The target was a cupin domain-containing protein from Pseudomonadota, annotated as an (S)-ureidoglycine aminohydrolase. The site spanned several strands, a short helix, neighboring loops and the C-terminal tail of the sequence used, and the binder was an antibody Fv.

Target sequence: MKTVIAFANSTAEPSTYRPAPERILAGDPVQTATLHFTSADGRFSAGTWAAERGTWRVVFTESEFCHLLEGVIVVTDEAGTRTTFRAGDAFVSPAGFTGTWEIVEPARKLFAFYEVPSAPDHP

Starting design: VH: EVQLVQSGAEVKKPGSSVKVSCKASGYTLGDYFLSWVRQAPGQGLEWMGVIFAKHGFLNYAQKFQGRVTITADESTSTAYMELSSLRSEDTAVYYCARGRGFKRYYLAYWGQGTLVTVSS VL: NFMLTQPHSVSESPGKTVTISCTRSSGTGFLALVQWYQQRPGSAPTTVIYENDKRPSGVPDRFSGSIDSSSNSASLTISGLKTEDEADYYCQSDDRITQTLVFGGGTKLTVL

Every structure and outcome described here was computed, and none was measured. Numbering is sequential along each chain; binder residues are labeled heavy or light, and all others belong to the target. Each trial was built on and compared with the reference, the best design up to that point.

Trial 1 mutated light Glu51 to Ser. The glutamate formed a salt bridge with target Arg43 and hydrogen-bonded to the side chain and backbone of Ser118. Predicted affinity decreased sharply. The variant could not be placed on the target with confidence, which suggested that a short, neutral side chain could not replace this polar anchor.

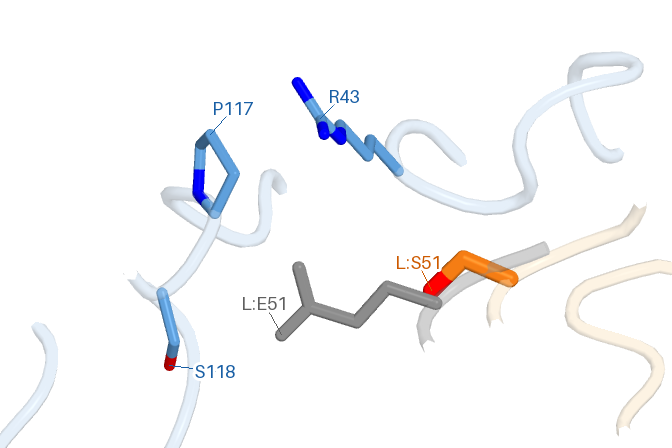
Light Glu51 to Ser near target Arg43 and Ser118, with the old side chain gray, the new one orange and target residues blue. Only one of the repeated predictions is pictured each time, with dashes for its possible hydrogen bonds; the description keeps to bonds found in a majority of the models.

Trial 2 combined heavy Arg98 to Tyr, light Arg96 to Ser and light Thr98 to Tyr. Heavy Arg98 grazed Pro123, and light Thr98 rested on Tyr17. Light Arg96 paired with Glu62, hydrogen-bonded to the Gly42 backbone and lay against Phe113. The variant greatly underperformed in silico. The binder shifted: light Ser96 only brushed Glu62 and Phe113, light Tyr98 met Ser15 and Tyr17, and heavy Tyr98 had no stable partner. The lost salt bridge was a plausible cause, although this trial did not separate the mutations.

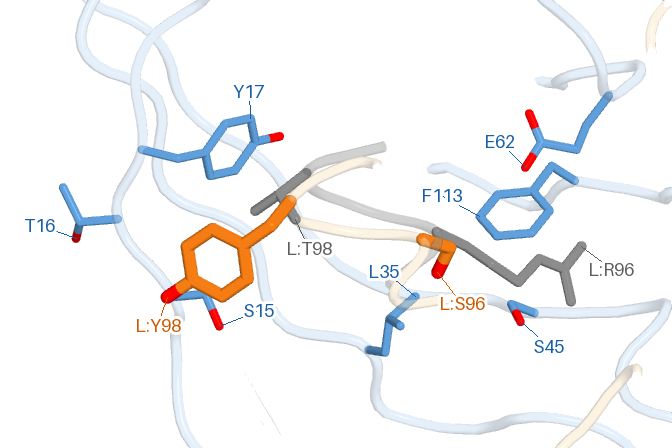
Light Arg96 to Ser and light Thr98 to Tyr, with target Ser15, Tyr17, Glu62 and Phe113.

In trial 3, heavy Tyr109, which lay against Pro123, was mutated to Asp. Predicted affinity was essentially unchanged, and the reference was retained. The aspartate made no lasting contact, and heavy Arg100 lost its hydrogen bonds to the tail backbone, implying that these tail contacts contributed little.

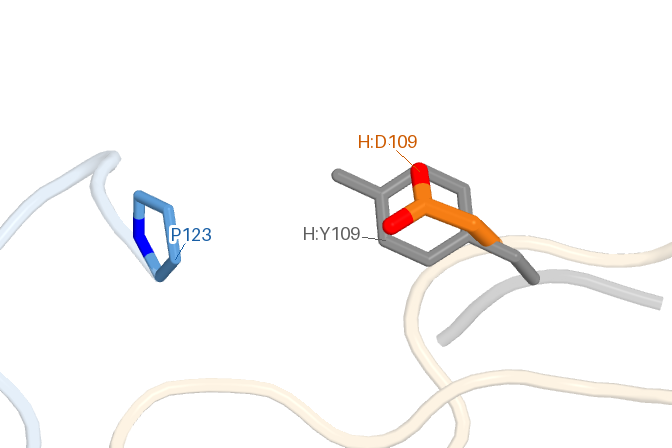
Heavy Tyr109 to Asp, with target Pro123.

Trial 4 mutated heavy His55 to Asp, heavy Leu58 to Tyr and heavy Gly101 to Gln. The histidine touched Val59 and hydrogen-bonded to Glu78 and target Thr98, the leucine contacted Glu22, and the glycine grazed Pro123. The combination was computed to be unfavorable. Heavy Asp55 kept the bond to target Thr98 but sat near Glu78, heavy Tyr58 stayed on Glu22, and heavy Gln101 found no consistent partner. Repulsion between the neighboring carboxylates may have contributed.

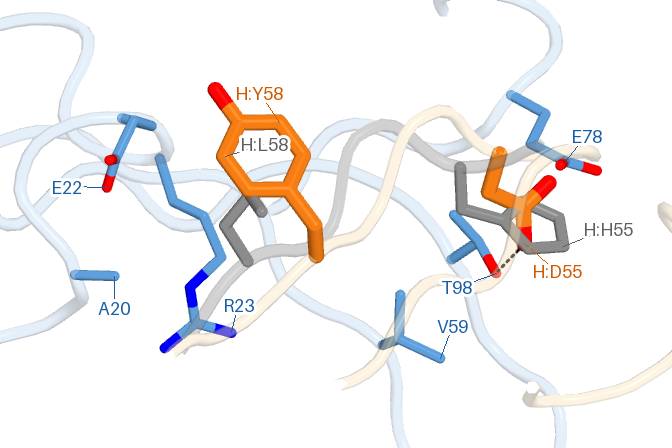
Heavy His55 to Asp and heavy Leu58 to Tyr, with target Glu22, Val59, Glu78 and Thr98.

Trial 5 comprised heavy Tyr32 to Lys, heavy Phe52 to Tyr and light Leu33 to Phe. The original residues respectively brushed Pro123, rested on Val59, and lay against Arg43 and Glu115. Predicted affinity was lower. Heavy Lys32 did not engage the target, heavy Tyr52 remained on Val59, and light Phe33 added Gly42 to the leucine's partners. These modest differences did not explain the result.

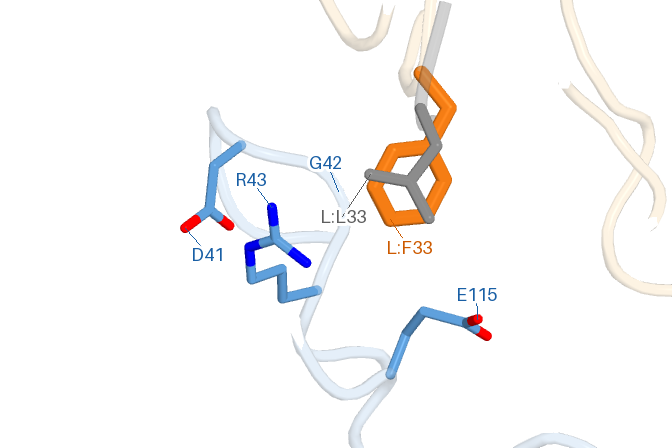
Light Leu33 to Phe, with target Gly42, Arg43 and Glu115.

Trial 6 mutated heavy Leu58, in CDR-H2 against Glu22 of the target helix, to Pro. Predicted affinity increased substantially, and the variant became the reference. The proline contacted both Glu22 and Arg23. Heavy Phe57 gained Arg57 and Val58, and heavy Phe33 gained Val59, although heavy His55 lost its Val59 contact and its hydrogen bond to target Thr98. Proline restricts the backbone and may have settled the loop against this strand.

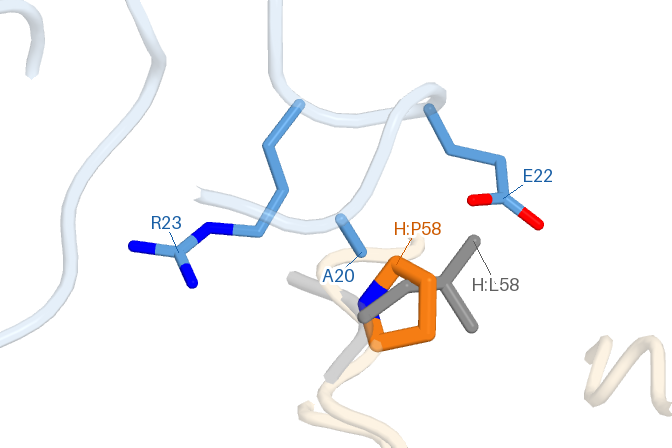
Heavy Leu58 to Pro, with target Ala20, Glu22 and Arg23.

Trial 7 mutated heavy Phe57 to Trp. The phenylalanine lay across target Arg23, Arg57, Val58, Val59 and Thr98. The variant outperformed the reference in silico and replaced it. Tryptophan kept the same partners, while heavy Phe102 lost contact with Gly96. The larger ring probably covered this patch of valines and arginine side chains more fully.

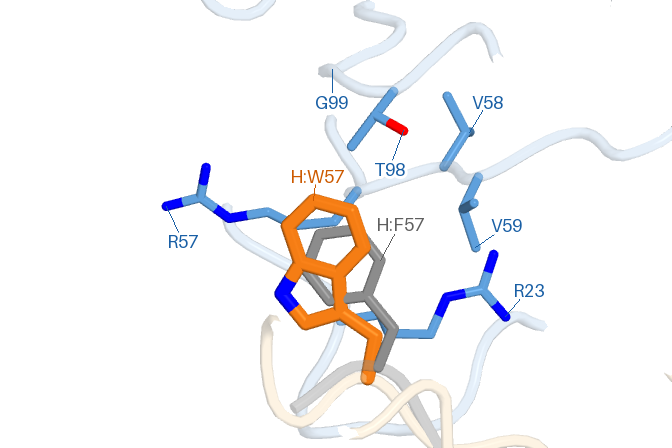
Heavy Phe57 to Trp, with target Arg23, Arg57, Val58, Val59 and Thr98.

In trial 8, light Glu51, still engaged with Arg43 and Ser118, was mutated to Tyr. This was computed to be strongly unfavorable. The tyrosine had no stable partner, and despite new contacts with Glu115 and Glu13 elsewhere, heavy Phe33, heavy Phe52 and heavy Trp57 all lost Val59. With both a small and a large neutral replacement disfavored, the negative charge appeared to be what mattered.

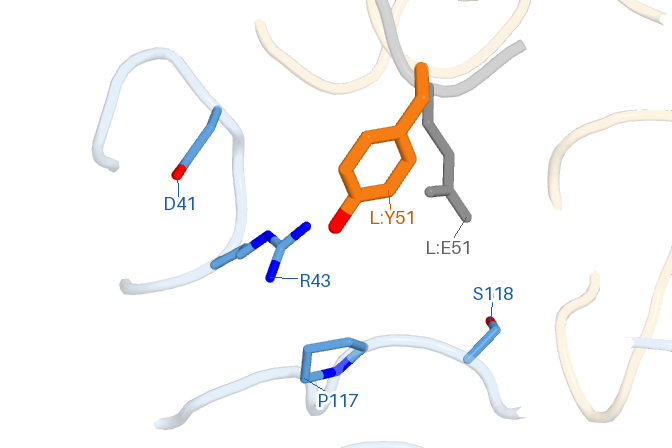
Light Glu51 to Tyr, with target Arg43 and Ser118.

Trial 9 combined heavy Phe52 to Leu, heavy Gly56 to Leu and heavy Tyr109 to Phe. The phenylalanine touched Val59, the glycine had no regular partner, and the tyrosine touched Pro123. Predicted affinity was higher, and all three mutations entered the reference. Heavy Leu52 kept Val59, heavy Leu56 reached Arg57, and heavy Phe109 only grazed Pro123. Elsewhere, heavy Phe102 regained Gly96, heavy Arg100 engaged the His122 side chain, and heavy Trp57 lost target Thr98. Added nonpolar contact with Arg57 may have helped, but no mutation was tested alone.

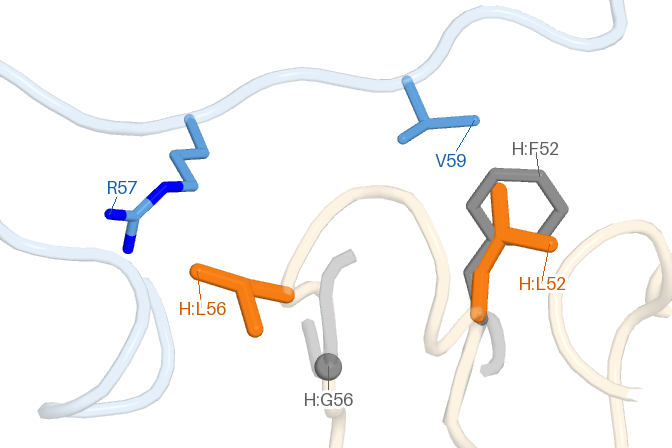
Heavy Phe52 to Leu and heavy Gly56 to Leu, with target Arg57 and Val59.

Trial 10 mutated light Lys54, whose positive charge lay near Arg43, to Met. The variant performed about equally in silico and was not carried forward. Methionine removed the like-charge pairing without forming a contact of its own, so any repulsion had probably been weak.

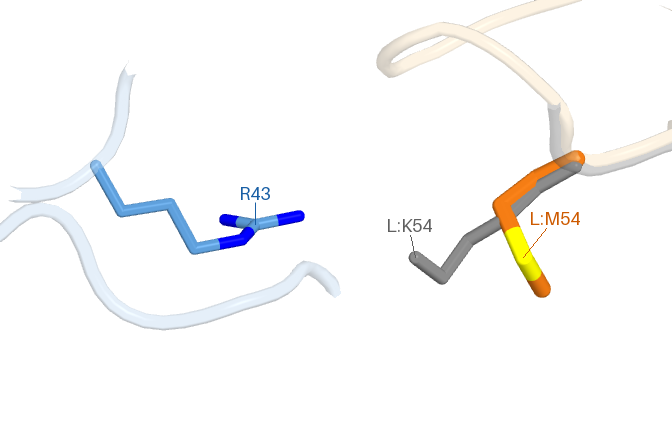
Light Lys54 to Met, with target Arg43.

Trial 11 mutated light Ile97 to Met. The isoleucine, in CDR-L3, occupied a hydrophobic patch formed by Tyr17, Ala33 and Leu35. Predicted affinity was much lower. Methionine reached the same residues, but heavy Leu56, heavy Trp57 and heavy Pro58 lost Arg57, Val59 and Arg23, respectively. The local contacts offered no explanation; a rigid, branched side chain may have seated the whole Fv better than a flexible one.

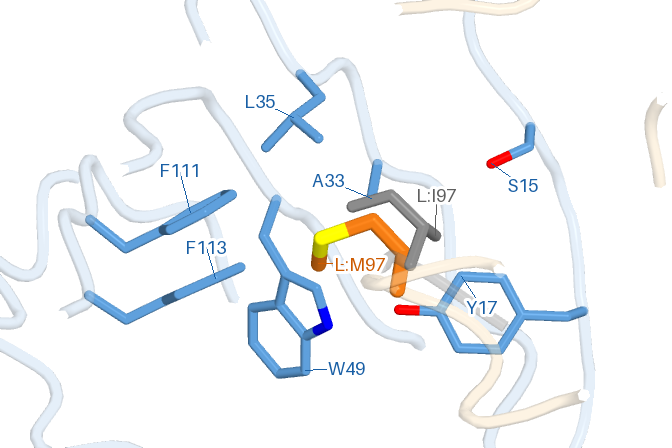
Light Ile97 to Met, with target Tyr17, Ala33 and Leu35.

Trial 12 comprised heavy Phe33 to Arg, heavy Arg100 to Tyr and heavy Tyr106 to His. The phenylalanine covered Val59 and Thr61, the arginine hydrogen-bonded to Ala119, Pro120 and His122, and the tyrosine made no persistent contact. The variant underperformed in silico by a wide margin. Heavy Arg33 traded the ring's packing for a hydrogen bond to Thr61, heavy Tyr100 still held the tail, and heavy His106 remained unengaged. CDR-H2 also lost contacts with Arg57 and Arg23. Placing a charge beside Val59 may have been costly, though its effect was not isolated.

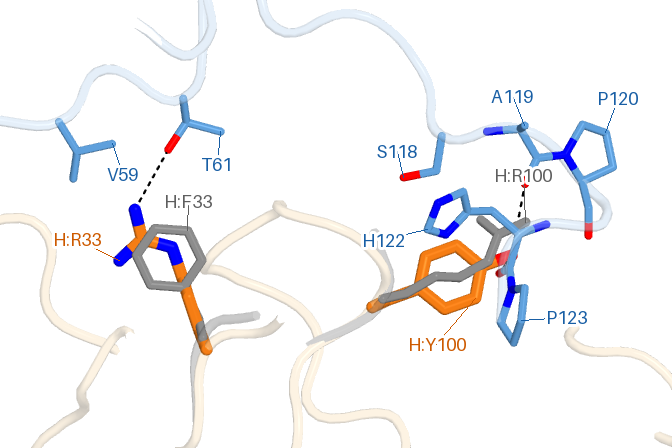
Heavy Phe33 to Arg and heavy Arg100 to Tyr, with target Val59, Thr61, Ala119, Pro120 and His122.

Trial 13 mutated light Arg96 to Ser alone. In this reference, the arginine lay against Leu35 and Phe113 and formed salt bridges with Glu62 and Glu115. Predicted affinity decreased markedly. Serine retained only Phe113, and a new salt bridge between heavy Arg100 and Asp121 did not compensate. Arginine likely suited this position because its long chain crossed the hydrophobic residues and delivered a charge to the glutamates, consistent with trial 2.

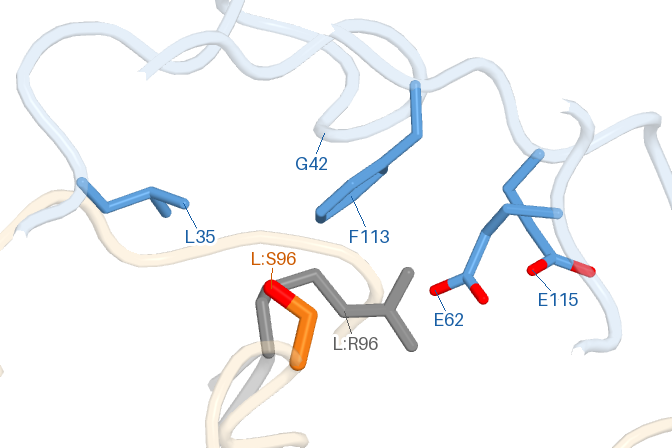
Light Arg96 to Ser, with target Leu35, Glu62, Phe113 and Glu115.

In trial 14, heavy Trp57, then resting on Arg23, Val58 and Val59, was mutated to Tyr. The mutation was computed to be highly unfavorable. Tyrosine contacted only target Arg57, and heavy Arg104 lost its salt bridge with Glu62. Because phenylalanine had covered this patch in an earlier reference, ring size alone seemed an insufficient explanation, and the hydroxyl may have been poorly accommodated.

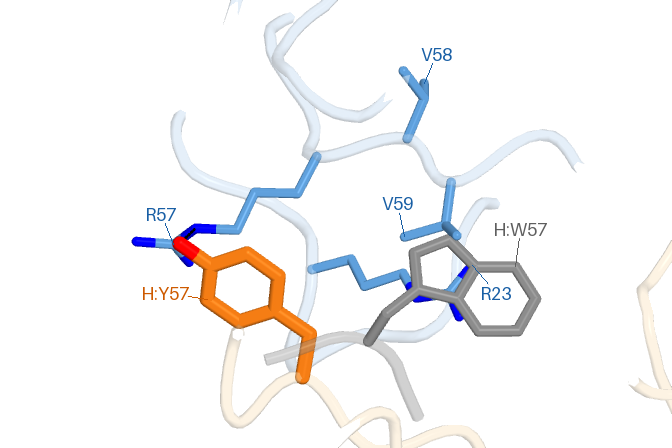
Heavy Trp57 to Tyr, with target Arg23, Arg57, Val58 and Val59.

Trial 15 mutated light Leu33, which touched Gly42, Arg43 and Glu115, to Val. Predicted affinity decreased. Valine reached only Gly42, and neighboring light Ala32 lost its contact with that residue. The shorter side chain was probably unable to span the two target loops.

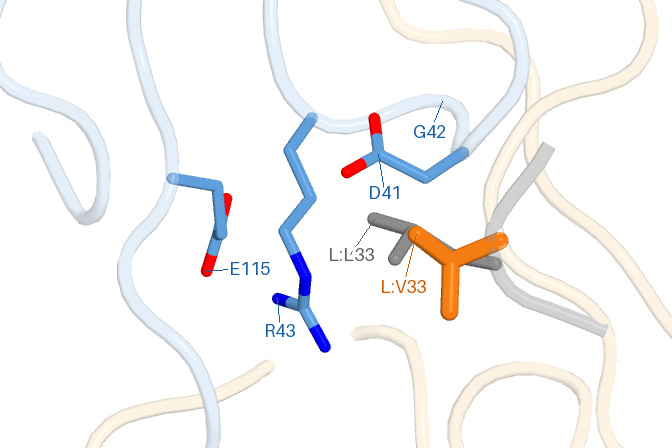
Light Leu33 to Val, with target Gly42, Arg43 and Glu115.

The best design overall was the reference from trial 9, which carried heavy Phe52 to Leu, heavy Gly56 to Leu, heavy Phe57 to Trp, heavy Leu58 to Pro and heavy Tyr109 to Phe. Its predicted affinity was much higher than that of the starting design, and its interface was modeled with confidence.

Final design: VH: EVQLVQSGAEVKKPGSSVKVSCKASGYTLGDYFLSWVRQAPGQGLEWMGVILAKHLWPNYAQKFQGRVTITADESTSTAYMELSSLRSEDTAVYYCARGRGFKRYYLAFWGQGTLVTVSS VL: NFMLTQPHSVSESPGKTVTISCTRSSGTGFLALVQWYQQRPGSAPTTVIYENDKRPSGVPDRFSGSIDSSSNSASLTISGLKTEDEADYYCQSDDRITQTLVFGGGTKLTVL

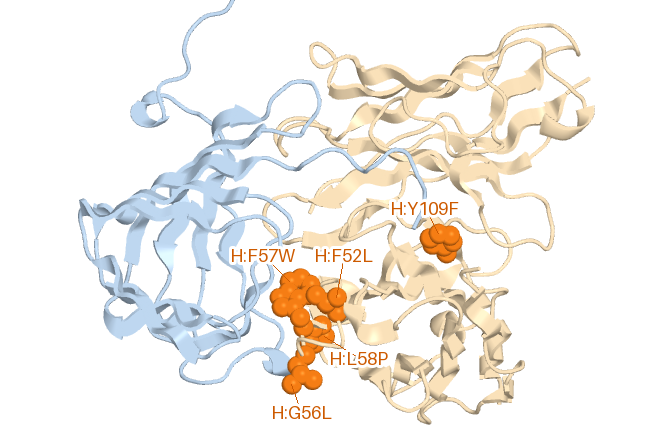
The final complex, with the target pale blue, the binder pale orange and side chains that differ from the start as orange spheres.

Taken together, the predictions favored charged anchors on the light chain and nonpolar packing on the heavy chain. On the light chain, they favored glutamate at 51 for Arg43 and Ser118, arginine at 96 for Glu62 and Glu115, branched isoleucine at 97 for the Tyr17, Ala33 and Leu35 patch, and the reach of leucine at 33. On the heavy chain, they favored tryptophan at 57 and proline at 58, facing the helix and the strand from Arg57 to Val59. Leucines at heavy 52 and 56, phenylalanine at heavy 33 and histidine at heavy 55 were supported only by combined mutations, while heavy 109 and light 54 tolerated the changes tried. The predictions argued against neutralizing either charged anchor, shortening light 33, or placing methionine at light 97 or tyrosine at heavy 57, and less certainly against an acid beside Glu78 or a charge beside Val59.